The target is a DRBM domain-containing protein from Auriculariales.

Target sequence: MSALDHWVMTLNNYFQTPGRRSTNELQWTETLAGATWTATVEVERVGSFRGTGASRKAAREMAAQAAYTWLTTDRRPA

Starting nanobody, numbered sequentially along the chain: QVQLQESGGGLVQAGGSLRLSCAASGYPISSFSVGWYRQAPGKEREFVAAIDRRGNTLYADSVKGRFTISRDNAKNTVYLQMNSLKPEDTAVYYCAAKLRVYSLDFYWGQGTQVTVSS

All structures and binding outcomes here come from computed predictions, not from measurements.

Round 1 makes L58F in CDR2 of the binder, where the leucine rests against target T69 and W70. The mutation is predicted to weaken binding. The variant cannot be placed reliably on the target, so it is only a guess that the rigid ring fits this version of the interface less easily. The starting design remains the parent sequence.

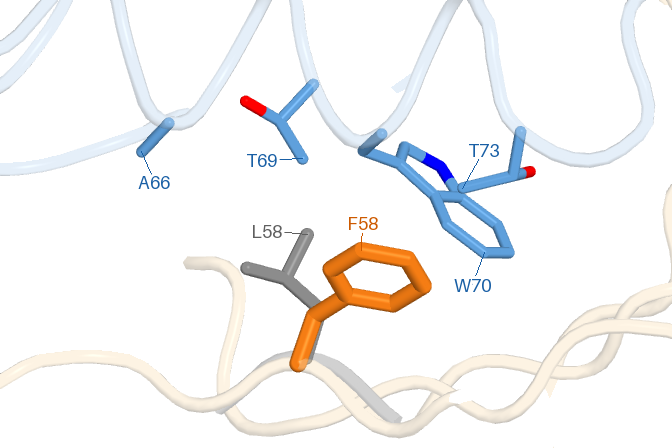
L58F beside target A66, T69, W70 and T73, with the old side chain in gray, the new one in orange and target residues in blue. In every panel, a dashed line is a polar contact in that particular model; the text counts only contacts that most of the models share.

Round 2 tries S33Y in CDR1. The serine lies against target W70 and hydrogen-bonds to T73 and D74. Of the parent sequence and the variant, the better predicted binder is the parent. No dependable binding mode emerges, probably because tyrosine is too long to make the serine's close-range hydrogen bonds.

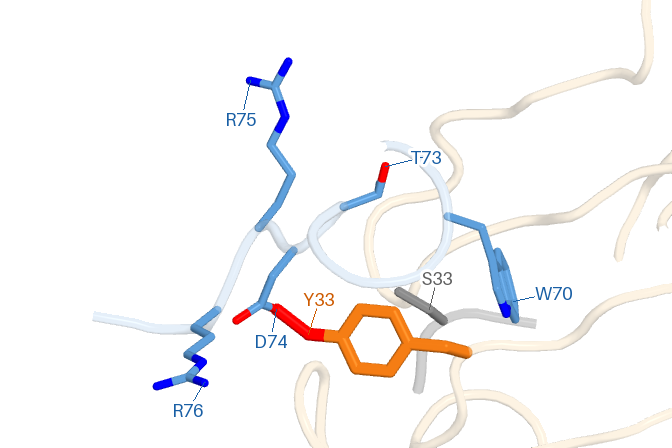
S33Y with target W70, T73, D74, R75 and R76.

Round 3 makes D52G in CDR2, where the aspartate sits near another negative charge, target D74. With this mutation, the complex is expected to be more stable. The glycine only grazes target T73 and D74. Binder S33 and K98 lose hydrogen bonds to target T73, and K98 stops packing against L71. Relief of charge repulsion, perhaps helped by the extra room, seems to outweigh those losses. D52G joins the parent sequence.

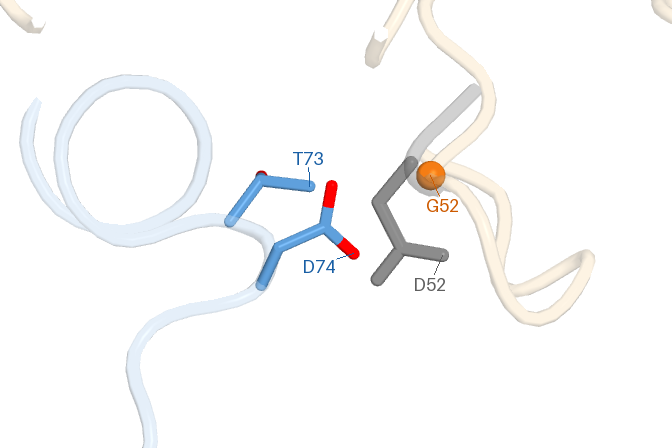
D52G with target T73 and D74.

Round 4 tests F106W in CDR3, where the phenylalanine contacts target V46 and W70. The predicted effect on binding is strongly unfavorable, and the mutation is dropped. The variant has no convincing placement, which suggests that the larger indole does not fit against this hydrophobic patch.

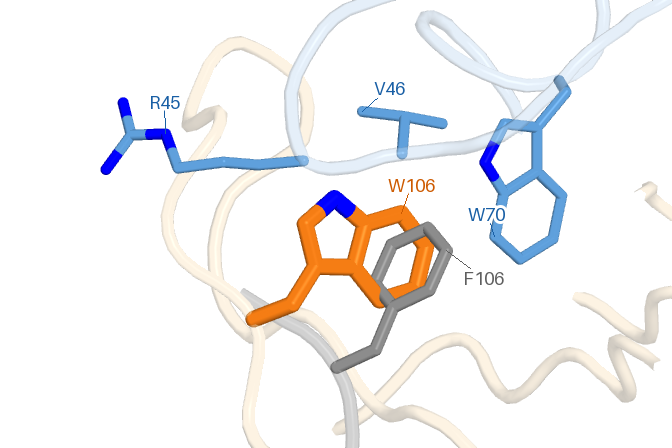
F106W with target R45, V46 and W70.

Round 5 makes G52Y, replacing the glycine that skims target T73 and D74. This binder is a much weaker predicted hit than the parent sequence, and its position on the target is uncertain. Tyrosine is uncharged like glycine, so the likely problem is bulk next to the target loop.

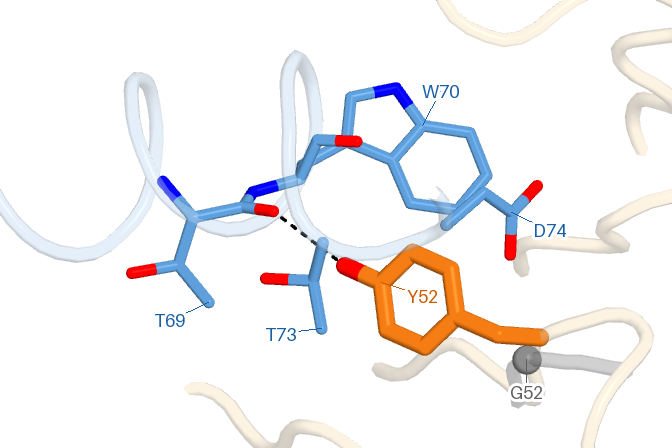
G52Y with target T69, W70, T73 and D74.

Round 6 tries S33F. In the parent sequence, the serine touches target W70 and hydrogen-bonds to D74. Under this mutation, the modelled interface becomes much weaker, with no trustworthy arrangement of the two chains. Phenylalanine cannot supply the side-chain hydrogen bond, and together with S33Y the result suggests too little space for a ring.

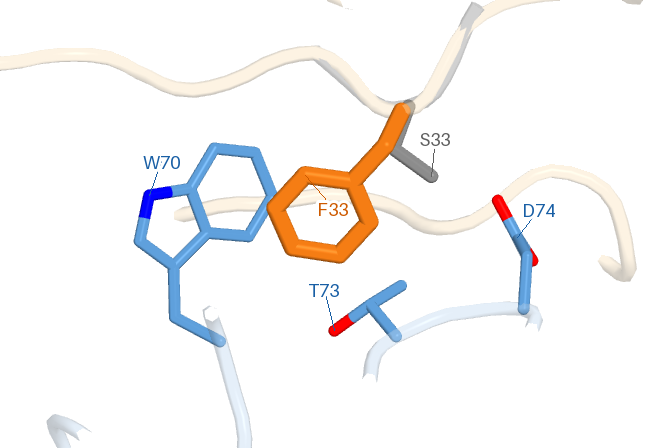
S33F overlaid on the parent's pose, with target W70, T73 and D74.

Round 7 makes D105Q in CDR3, where the aspartate forms a salt bridge with target R45. The mutation is predicted to strengthen binding. The glutamine has no lasting contact with the target, while binder S33 now rests against target T73. These contacts do not readily explain why giving up a salt bridge helps, though a neutral residue may suit the conformation of CDR3. D105Q is carried forward alongside D52G.

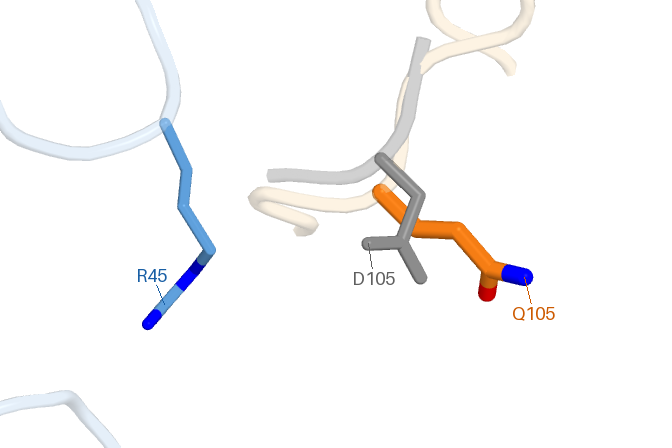
D105Q with target R45.

Round 8 tests N56S in CDR2, where the asparagine brushes target T73 and D74. Neither the parent sequence nor the variant is clearly the better predicted binder. The serine just reaches T73, and three binder residues lose target contacts: S33 its packing with T73, S62 its hydrogen bond to R50, and Y102 its packing with Y14. These apparently matter little, and the parent keeps N56.

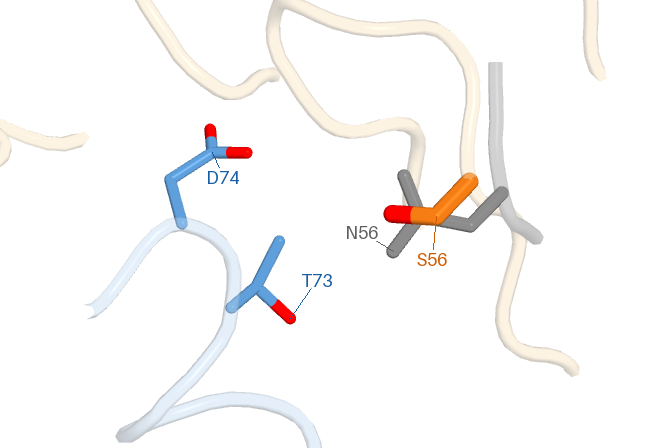
N56S with target T73 and D74.

Round 9 combines V34A in CDR1 with L104F in CDR3. The valine lightly touches target W70, and the leucine lies against target F15. With both mutations, the complex is expected to be far less stable. No reliable bound structure results. A ring could crowd F15, or alanine could loosen the support beneath CDR1, but this round cannot separate the two. Neither is kept.

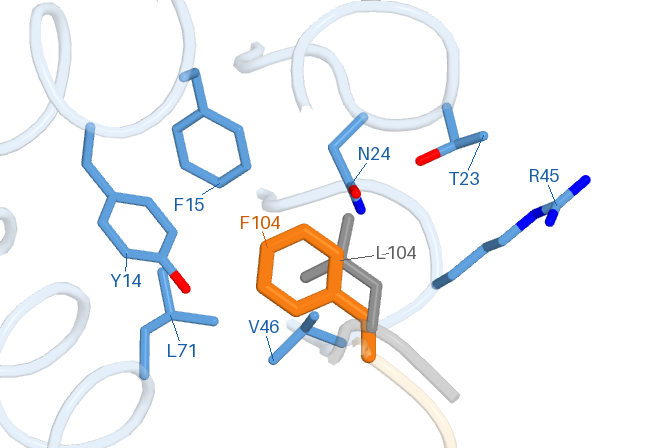
L104F with target Y14, F15, T23, N24, R45, V46 and L71.

Round 10 makes F106L, changing the ring that sits against target V46 and W70. The prediction shows essentially no effect on binding. Leucine holds on to V46 and gives up W70, so a smaller hydrophobic side chain appears sufficient here. The parent sequence stays as it is.

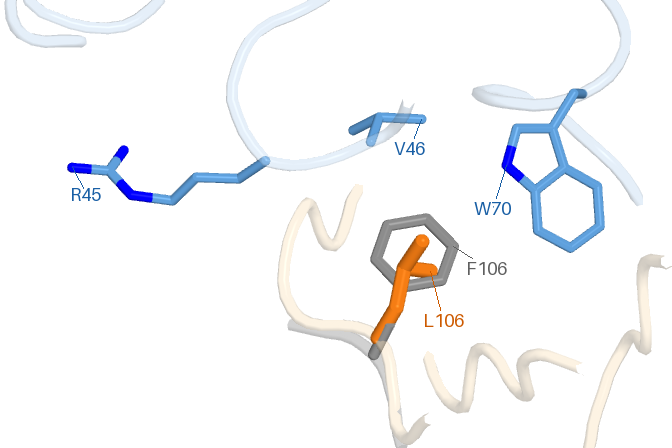
F106L with target R45, V46 and W70.

Round 11 pairs S103P with F106L in CDR3. The serine has no consistent target contact, while the phenylalanine meets target V46 and W70. This binder is a stronger predicted hit than the parent sequence. The proline grazes target Y14 and L71, and the leucine contacts V46. Binder N56 gains a hydrogen bond to the backbone of target T73, and binder R100 settles against target D74. Meanwhile, binder K98 loses its hydrogen bond to the target L71 backbone, and binder V101 leaves target T72 and D74. Because F106L alone is neutral, the gain probably comes from proline stiffening the loop, possibly in concert with the leucine. Both mutations enter the parent sequence.

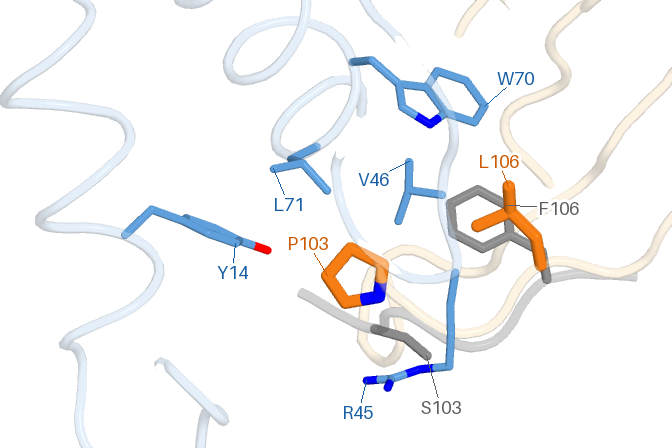
S103P and F106L with target Y14, R45, V46, W70 and L71.

Round 12 tries V34A by itself, at the valine that just reaches target W70. The modelled interface becomes neither stronger nor weaker. Alanine makes a similarly slight contact and is not adopted. This points to L104F as the likelier cause of the loss in round 9, although the parent sequence has changed since then.

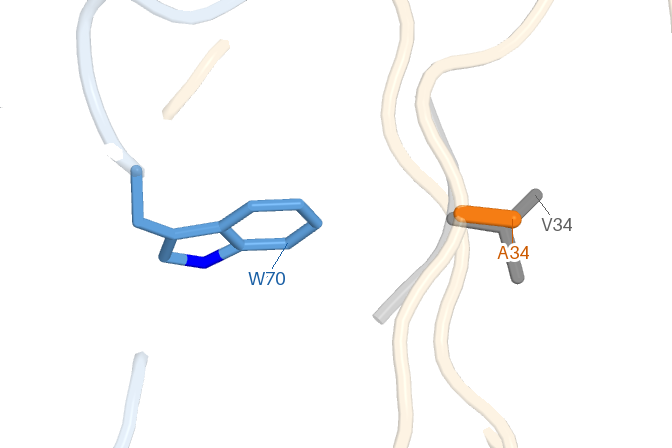
V34A with target W70.

Round 13 makes L104N and L106E, replacing the CDR3 leucines that cover target F15 and V46, respectively. The pair is predicted to weaken binding greatly, and no credible complex forms in the model. Polar side chains probably pay to shed water against these hydrophobic residues and gain little in return, though the share of each mutation is unknown.

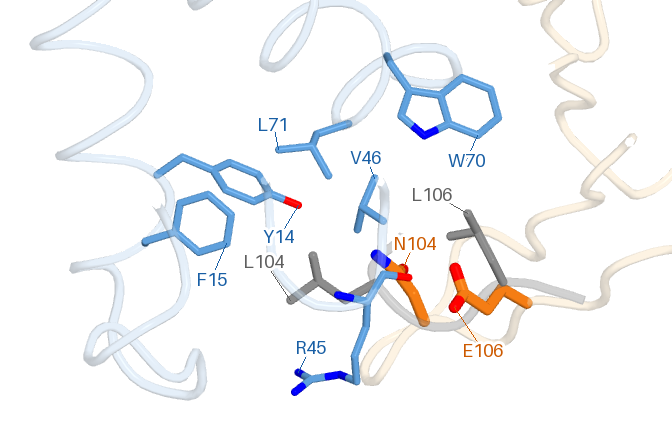
L104N and L106E overlaid on the parent's pose, with target Y14, F15, R45, V46, W70 and L71.

Round 14 combines S33R in CDR1 with A50Q in CDR2. Both original residues lie against target W70, and the serine also touches T73 and hydrogen-bonds to D74. Of the two designs, the parent sequence is by far the better predicted binder. The variant's placement is unresolved. Arginine could in principle pair with D74, but two long side chains likely overfill the space around W70, and neither can be singled out.

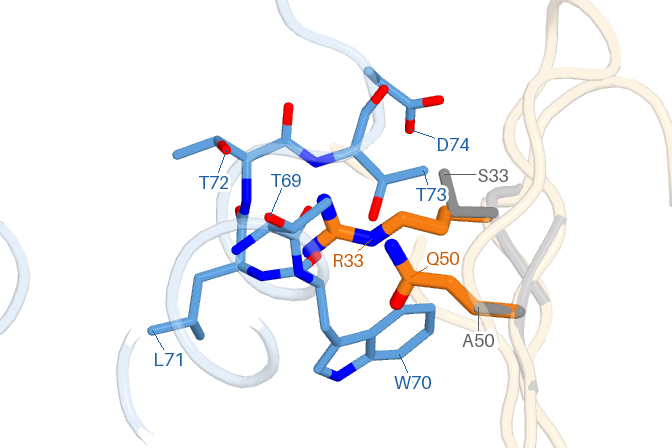
S33R and A50Q overlaid on the parent's pose, with target T69, W70, L71, T72, T73 and D74.

Round 15 makes Q105D, returning aspartate to a position where glutamine has no persistent target contact. With this reversal, the complex is expected to be much less stable. The aspartate has no persistent contact either, so the earlier salt bridge to target R45 does not return. Direct contacts leave the loss unexplained, but its direction agrees with round 7, and Q105 stays.

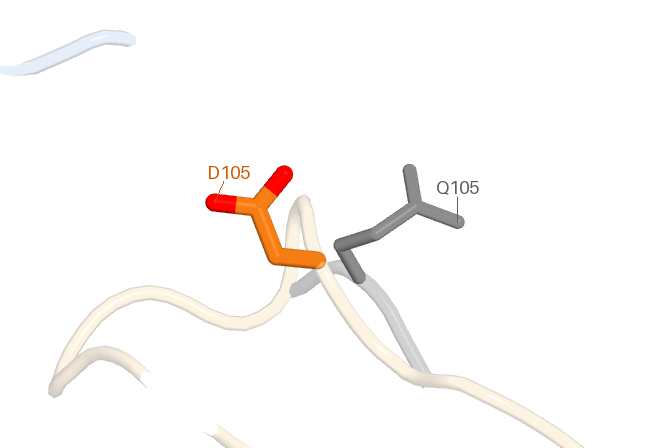
Q105D, with no target residue close enough to be drawn.

Round 16 tests G35I in CDR1, where the glycine makes glancing contact with target W70. The predicted effect is strongly unfavorable. The variant finds no well-defined position on the target, plausibly because the branched side chain takes up room that W70 needs.

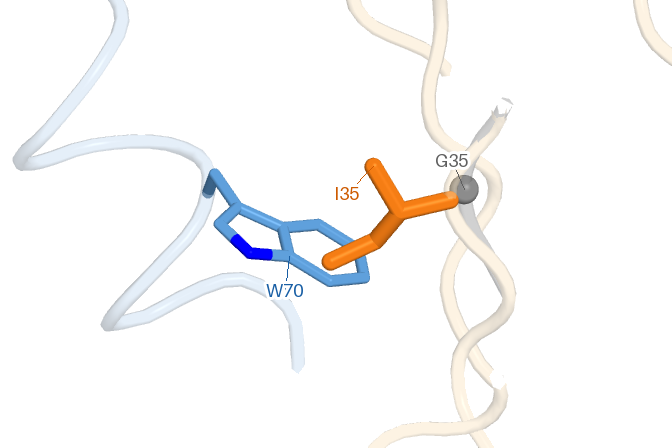
G35I overlaid on the parent's pose, with target W70.

Round 17 revisits L58F in the current parent sequence, where the leucine still contacts target T69 and W70. The variant is predicted to be a comparable hit to the parent. The ring lies against target A66 and T69, and binder S33 no longer packs against target W70. The contrast with round 1 suggests that tolerance of this ring depends on the rest of the binder. The leucine is retained.

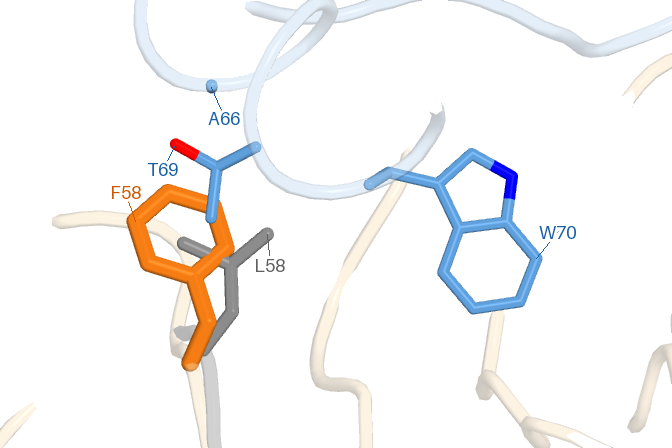
L58F with target A66, T69 and W70.

The best design is the one from round 11. It carries D52G, S103P, D105Q and F106L, has a confidently modelled interface, and is predicted to bind far better than the starting nanobody.

Final sequence: QVQLQESGGGLVQAGGSLRLSCAASGYPISSFSVGWYRQAPGKEREFVAAIGRRGNTLYADSVKGRFTISRDNAKNTVYLQMNSLKPEDTAVYYCAAKLRVYPLQLYWGQGTQVTVSS

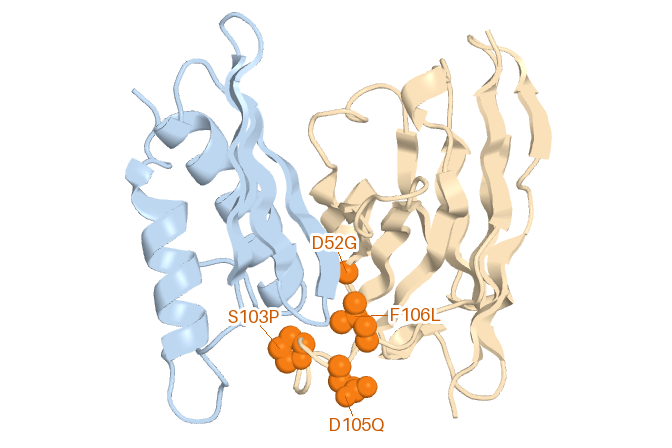
The whole final complex, with the target in pale blue, the binder in pale orange and side chains that differ from the start as orange spheres.

The predictions favor a binder that surrounds target W70 without crowding it. Binder S33, F47, A50, L58 and K98 pack against this tryptophan, and Y37 hydrogen-bonds to it. The framework, which no round alters, also pairs with a target strand through backbone hydrogen bonds from binder R45 and F47 to target S48, while binder E46 forms a salt bridge with target R50. Binder S33, R53, R54, N56 and R100 hold the target loop at T73 and D74.

Small residues are favored near W70 and that loop: serine at binder position 33 and glycine at 35 and 52. In CDR3, the predictions favor leucine at 104 against target F15, a moderately sized hydrophobic residue at 106 against target V46, proline at 103 (tested only with L106) and neutral glutamine at 105. They argue against aspartate at binder positions 52 and 105, bulk at 33, 35 and 52, tryptophan at 106, and making 104 and 106 polar together.